Interviewer: An arginine stands out among the oily side chains at this site on a BTB domain-containing protein from Gigaspora rosea.

The target is: MVEFFKNLSNDYLELLNDNEDFNVIIKVNESTSNKIFKVHSAILRKRSLYFRNELTNTNSDKNNIKTINLNHVSIEQFEIIIKYIYGGIFSLDGLDVSFIFEIMLVAYEFFLEELGKFLETFLIEEKASWLRLHFTHIYKLSFKKIRPKGYKIGVMIS

The starting minibinder is: MFPFLSPAERRRLERRRRVTLRLFLRVIVREIRYYNYRRRNHGIDDREYLERLKSDYDQAYRFLFR

A model of the two together, with the target as the first chain:
């Protein structure tokens, strides 16, 4: 059996960017900004149990478009998540440990078990000493309610 | 604090807390394993460090399963 995954992944990433045949609008709302993602129900339902459940419980408008509002993730986080959903891609390059930790939590919240387990394993195997030494910071992040203000993930102004 | 969170938001925050504590328990177990390996194979013996790891584990475990 021969598998042709690379071009398939790239084709689905292109579908995400060309805005053709979309039937779902995802609004990601931050404190001072938002971003709209024009996306496809079939892909979301198959890749994420979270979106499968949300789309089942959401009515279409008169144009056959379903709208989902996300208030608990940042635009930056969701840009990474949606690329993983569509193309199965993720890169650790340029990401600090706190951001990787937050993405792990977001992945689990969207029932993206493969990504969540990958990031959890990476943190344990490659960043264990850092995590232990920064325990208080990371633990506080787990209690943080995501705010619609312009705060960056992993940073809190007290 | 509790009264101003919806049940759905509280469940989400509790899940974040449980995942985070699980991560730290696994990190500490890994640190203990590597400490024991280094002790047995390279003669390193830092009892104070080992006791701190055990204390951190016990504290995190009690948070997770209290």
């Amino acid at each position: 059996m021969v598998e042709f995954f690379k071009n398939l992944s790239n084709d689905y990433l292109e579908l995400l960017n060309d805005n053709e045949d979309f039937n779902v609008i995802i609004k990601v709302n931050e404190s001072t900004s938002n971003k709209i993602f024009k996306v496809h129900s079939a892909i979301l339902r198959k890749r994420s149990l979270y979106f499968r459940n949300e789309l089942t419980n959401t009515n279409s408008d008169k144009n056959n478009i379903k709208t989902i509002n996300l208030n608990h993730v940042s635009i930056e986080q969701f840009e990474i998540i949606i690329k993983y959903i569509y193309g199965g891609i993720f890169s650790l390059d340029g990401l600090d440990v706190s951001f990787i930790f937050e993405i792990m939590l977001v992945a689990y919240e969207f029932f993206l078990e493969e990504l969540g387990k990958f990031l959890e394993t990476f943190l344990i195997e490659e960043k264990a000493s850092w995590l232990r030494l920064h325990f208080t910071h990371i633990y506080k992040l787990s209690f943080k309610k995501i705010r619609p203000k312009g705060y960056k993930i992993g940073v809190m102004i007290s | 604090m509790f009264p101003f969170l919806s049940p759905a938001e509280r469940r989400r925050l509790e899940r974040r807390r449980r995942v985070t504590l699980r991560l730290f328990l696994r990190v500490i177990v890994r640190e203990i394993r590597y400490y024991n390996y280094r002790r047995r194979n390279h003669g390193i013996d830092d009892r104070e460090y080992l006791e701190r790891l055990k204390s951190d584990y016990d504290q995190a475990y009690r948070f997770l399963f209290r």

How do they meet?

Designer: That arginine is the target's R132, paired with binder E31. The binder's first helix lies along a hydrophobic surface edged by target E109 and E120. Every structure here is computed, and each effect on binding is a judgment from a predicted interface, not a measurement. Residues numbered above 66 always belong to the target.

Interviewer: The first step mutates the binder at R26K and F65Q. What happens?

Designer: The modelled interface improves, making this the template, our best design so far. K26 keeps the arginine's salt bridge to E120 and contact with I124. Position 65 has no steady contact either way. R12 gains a hydrogen bond to H72's backbone while R22 loses its E120 bridge. Neither mutation can be credited alone.

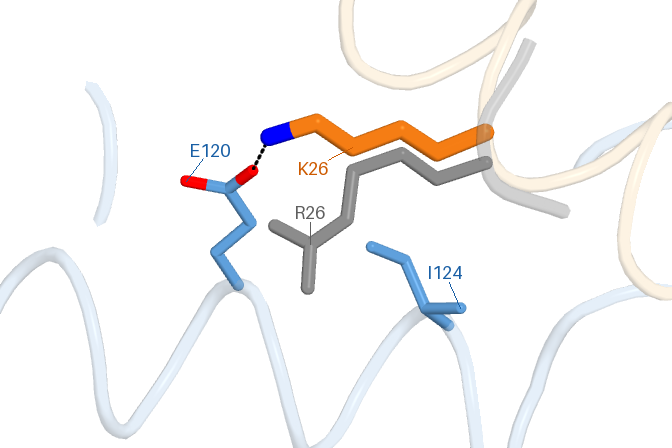
R26K near target E120 and I124, with the old side chain gray, the new one orange and target residues blue. Here and below, any dashes link polar atoms that lie close in one sampled model; a bond that most other predictions lack is treated as absent in the text.

Interviewer: What about Y49F, in the second helix?

Designer: Predicted affinity is much lower. Either ring only grazes R132, yet removing the hydroxyl shifts the pose, and F24 loses L131. The local contacts don't explain so large an effect.

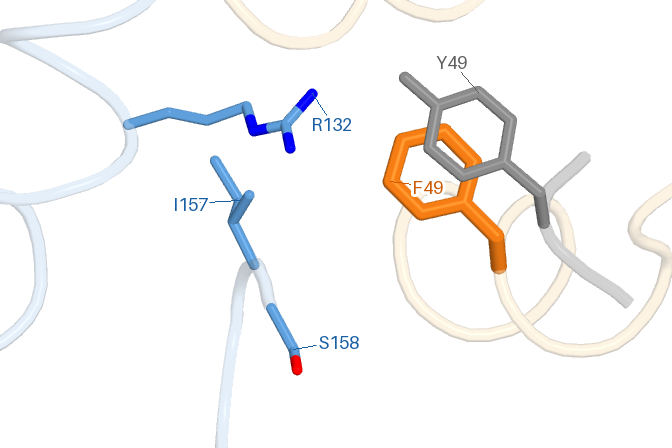
Y49F with target R132, I157 and S158.

Interviewer: And F24V with Q59M?

Designer: The modelled interface deteriorates. F24 rests against L131, F135 and I138, whereas valine reaches only F135, and M59 merely brushes M156. The lost hydrophobic bulk is the likelier cause.

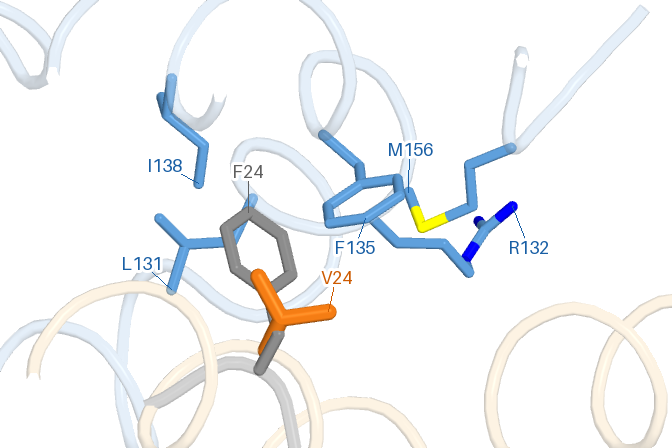
F24V with target L131, R132, F135, I138 and M156.

Interviewer: Suppose F24V comes with R30H.

Designer: Predicted affinity is lower. Valine again touches only F135. H30 keeps I124 but lacks the arginine's hydrogen bonds to the I124 and E125 backbone. The shared F24V is suspect, though not isolated.

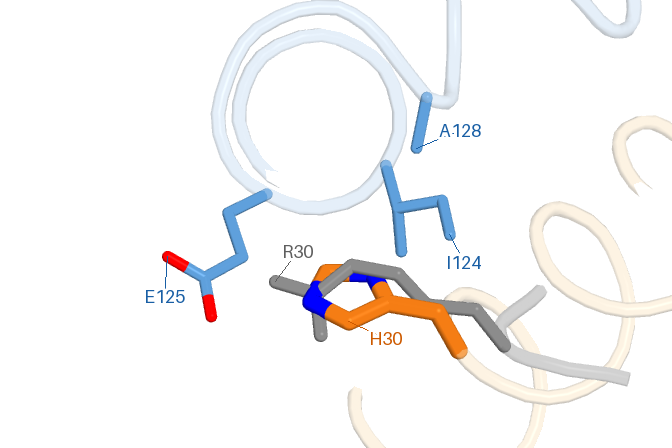
R30H with target I124, E125 and A128.

Interviewer: How does D56Y fare?

Designer: It gives a lower predicted affinity. This second-helix aspartate forms a salt bridge with R132. Tyrosine lies against R132 and F135 instead, which apparently doesn't repay the lost charge pairing.

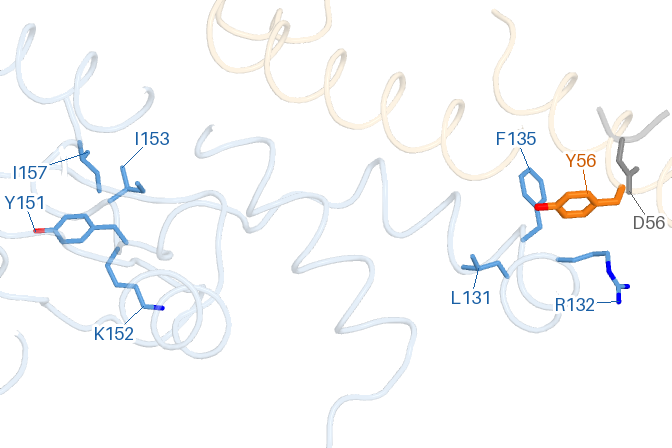
D56Y with nearby target residues, including R132 and F135.

Interviewer: Take R16L, F24V, R52Q and F63M together.

Designer: The modelled interface deteriorates sharply, leaving no reliable pose. In the template, R16 bridges to E109 and hydrogen-bonds to the backbone of L141 and S142. Leucine can do neither, although the other mutations may contribute.

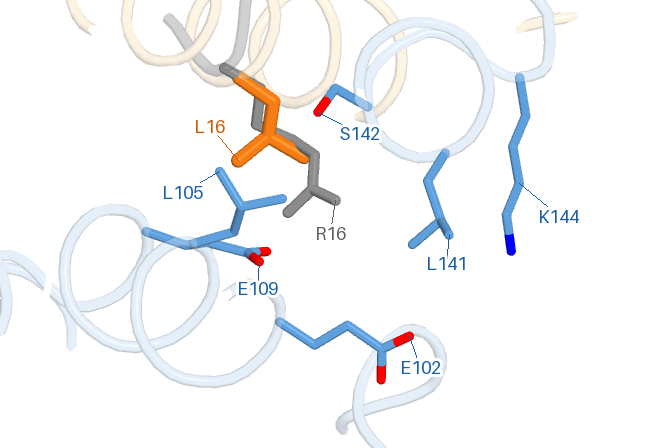
R16L with target residues including E109, L141 and S142.

Interviewer: What does L13V do?

Designer: Predicted affinity is essentially unchanged, so the template stays. Valine keeps the leucine's contact with F143 and adds I146. Either hydrophobic side chain seems adequate here.

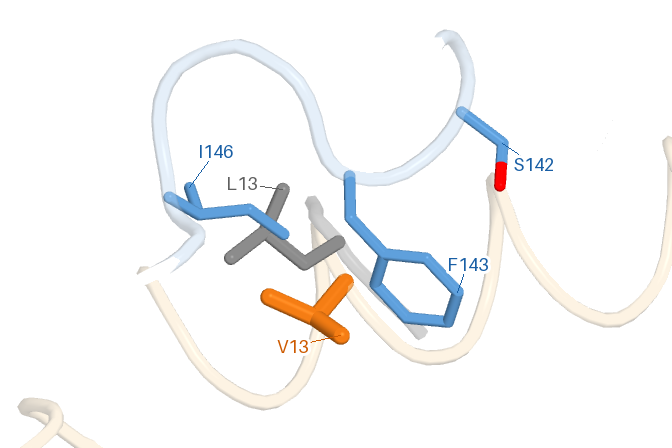
L13V with target S142, F143 and I146.

Interviewer: And V27A?

Designer: The modelled interface improves, and this becomes the template. Valine touches I124, A128 and L131, alanine only A128. However, L23 gains M104 and L131, and L21 gains F135. A smaller side chain may let its neighbors settle against the target.

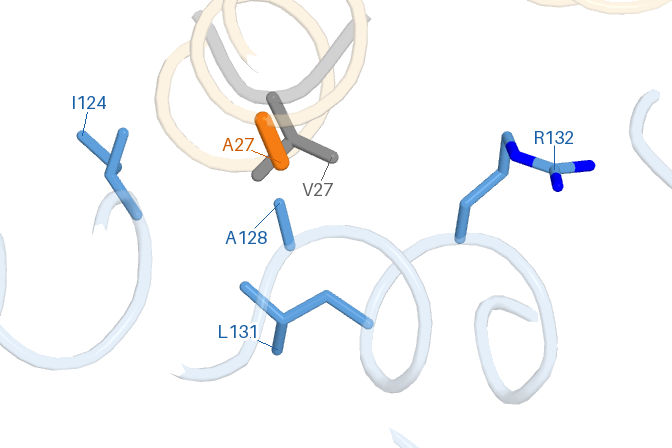
V27A with target I124, A128, L131 and R132.

Interviewer: Next come K26R, E31R, Y49F and F63Y.

Designer: Predicted affinity is far lower, and the pose is different. R26 still pairs with E120, but R31 loses the glutamate's contacts with A128, S129 and R132, plausibly through charge repulsion. Y63 loses Y139 and M156. Y49F is costly even alone, so the charge reversal can't take all the blame.

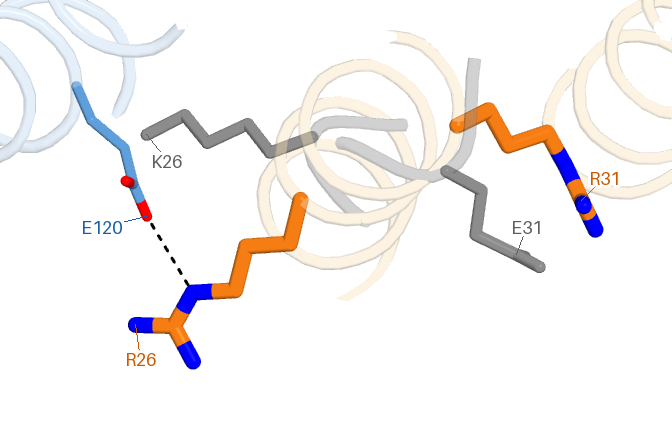
E31R and K26R with target E120, the old binder laid onto the new pose.

Interviewer: What of E31D, D56S, Q59S and F63H?

Designer: The modelled interface deteriorates. The shorter D31 still bridges to R132 but no longer reaches A128 or S129. S56 gives up its bridge to R132, and neither S59 nor H63 holds a steady contact. These losses probably add up.

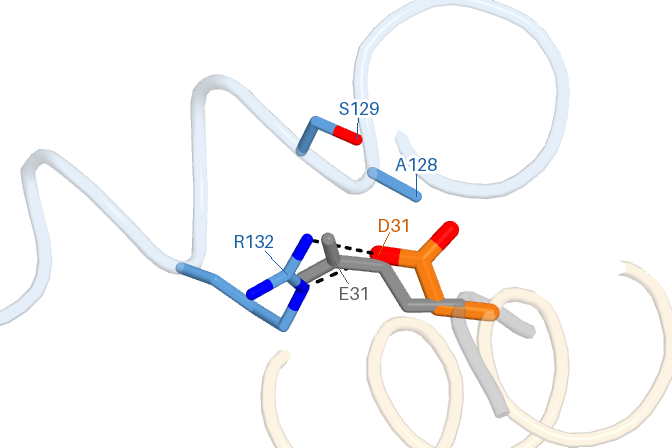
E31D with target A128, S129 and R132.

Interviewer: Consider R15W, R16H, L53E and A60F.

Designer: Predicted affinity is much lower, with no trustworthy placement. Histidine lacks R16's reach and dependable charge for E109, while L53E puts a charge where leucine leans on R132. Positions 15 and 60 offer little contact in the template. The cause can't be singled out.

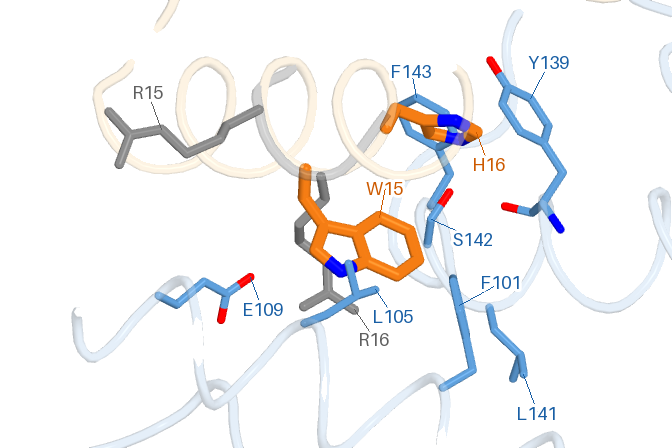
R16H and R15W with target residues including E109 and S142, the variant laid onto the earlier design's pose.

Interviewer: How about R16P alone?

Designer: The modelled interface deteriorates. Proline touches S142, K145 and I146, but the E109 bridge and backbone hydrogen bonds vanish. The pose shifts, and R12 loses E109 too. That suggests R16 anchors this end, though proline may also distort the helix.

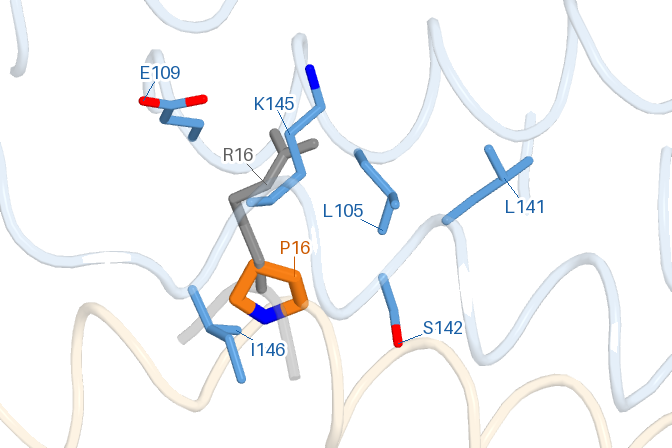
R16P with target L105, E109, L141, S142, K145 and I146.

Interviewer: And F2N, L23F, F24Y and K26Y?

Designer: There is a steep drop to lower predicted affinity, and no dependable pose. Template L23 nestles among F101, M104, L123, I124 and L131, where a ring may not fit. Y24 brings a hydroxyl to an oily patch, Y26 cannot form the E120 bridge, and N2 replaces a ring touching I146. Any could matter.

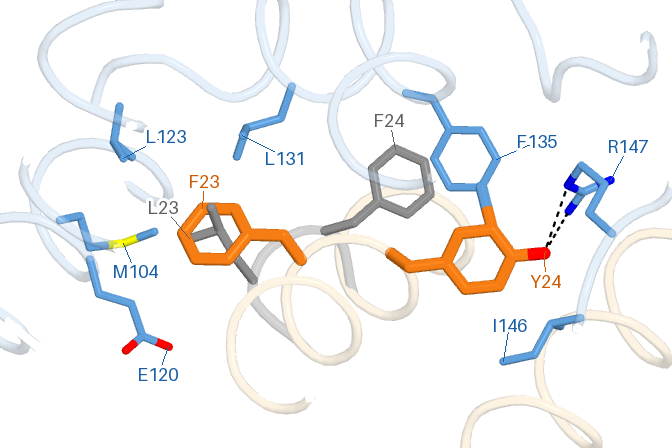
L23F and F24Y with target residues including M104, L123, L131 and F135.

Interviewer: What follows from V19F, R30W, Y49W and L53D?

Designer: The modelled interface deteriorates severely, and the binder's position becomes uncertain. Large rings replace V19, against L105 and Y108, and R30, which bridges to E125. Both residues near R132 change as well. Crowding is plausible but unproven.

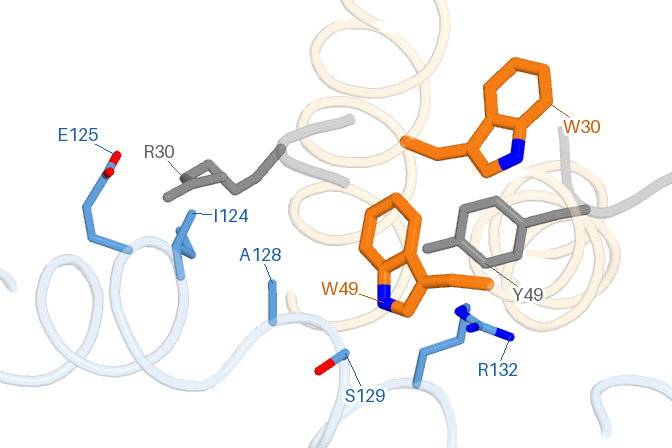
R30W and Y49W with target residues including E125 and R132, the variant laid onto the earlier design's pose.

Interviewer: Now E9A, L21A, L23V and E31D?

Designer: Predicted affinity is lower, with a shifted pose. A21 loses F135 and Y139, V23 loses L123, I124 and L131, and D31 retains only its R132 bridge. Position 9 has no steady contact before or after. Thinner hydrophobic packing is a likely contributor.

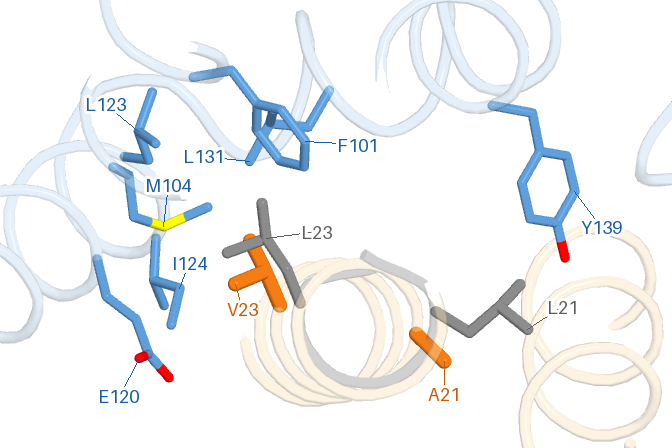
L23V and L21A with target residues including L123, I124, L131 and Y139.

Interviewer: What about R12S, V19L, L53Y and F63Y?

Designer: The modelled interface deteriorates greatly, and no convincing pose emerges. Serine cannot reproduce R12's salt bridge to E109. The other mutations enlarge residues that already touch the target, including V19 beside L105 and Y108, so responsibility is unclear.

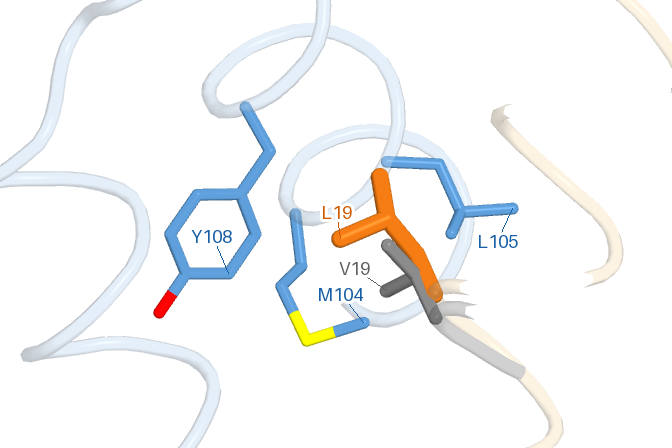
V19L with target M104, L105 and Y108.

Interviewer: And P3D, A8R, R30H and F63L?

Designer: Predicted affinity is higher, giving a new template. R8 gains a salt bridge to target E54, and L63 keeps Y139 while trading M156 for F135. H30 loses the E125 bridge but still hydrogen-bonds to that residue's backbone. D3, like the proline, has no steady contact. Credit can't be divided, but histidine at 30 evidently fits this combination.

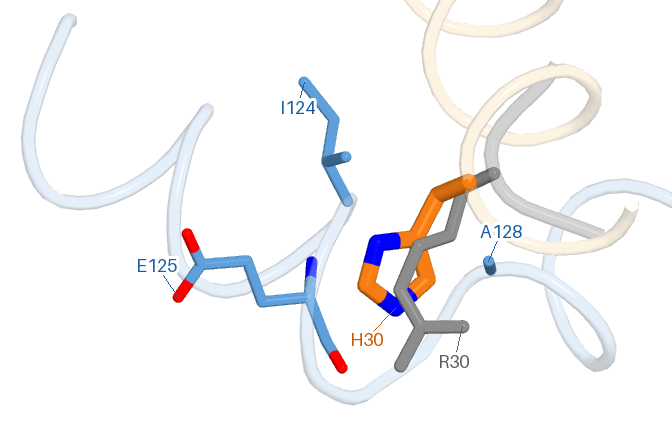
R30H with target I124, E125 and A128.

Interviewer: What does V19I bring?

Designer: The modelled interface holds about level, and the template keeps valine. Isoleucine touches the same L105 and Y108, so the extra carbon seems tolerated without benefit.

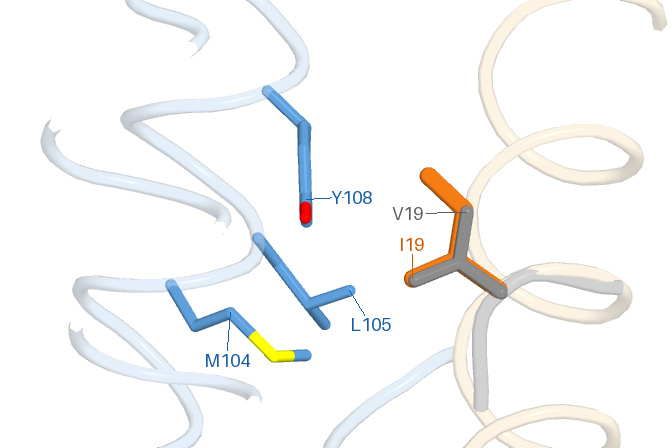
V19I with target M104, L105 and Y108.

Interviewer: And T20L?

Designer: Predicted affinity is far lower. Threonine sits against F101, Y139 and S142, and leucine trades Y139 for F143. Nearby, R16 loses its packing against E109 and its hydrogen bond to L141's backbone. The bulkier residue probably disturbs that anchor.

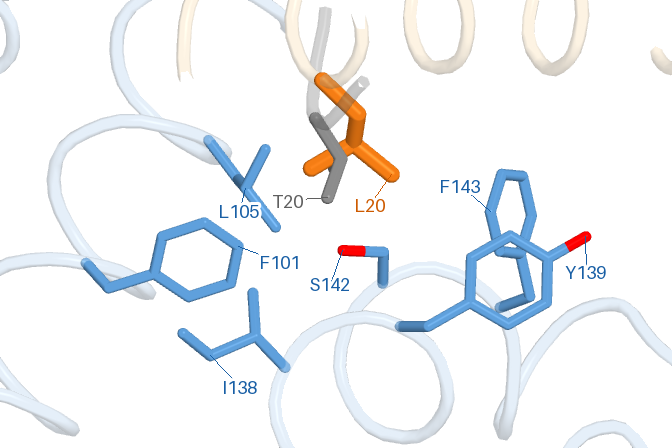
T20L with target F101, L105, I138, Y139, S142 and F143.

Interviewer: Which design comes out best overall?

Designer: The template carrying P3D, A8R, R26K, V27A, R30H, F63L and F65Q, whose predicted affinity is much higher than the starting design's.

Its sequence is: MFDFLSPRERRRLERRRRVTLRLFLKAIVHEIRYYNYRRRNHGIDDREYLERLKSDYDQAYRLLQR

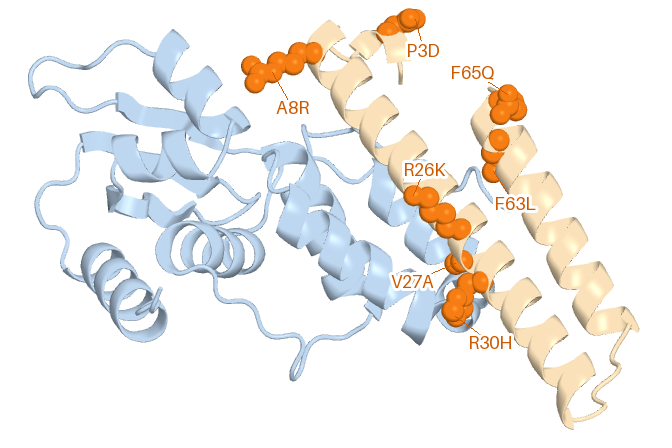
The final complex, with the target pale blue, the binder pale orange and side chains that differ from the start as orange spheres.

Interviewer: What does this target want from a binder?

Designer: The predictions favor a helix with a closely fitted hydrophobic face. L23 fills the patch around F101 and L131, F24 covers L131 and F135, and L21 meets F135 and Y139, as does the second helix's L63. Valine or isoleucine suits position 19. Compact side chains are preferred at 20 and 27, where threonine beats leucine and alanine beats valine.

Around that face, they favor complementary charges: R12 and R16 toward E109, K26 toward E120, E31 and D56 toward R132, and perhaps R8 toward target E54. R16 also holds the target's backbone.

They argue against replacing R16, enlarging T20, giving up D56's charge or removing Y49's hydroxyl. Shrinking L23 or F24 and reversing E31's charge also look unfavorable, though that evidence comes only from combined mutations.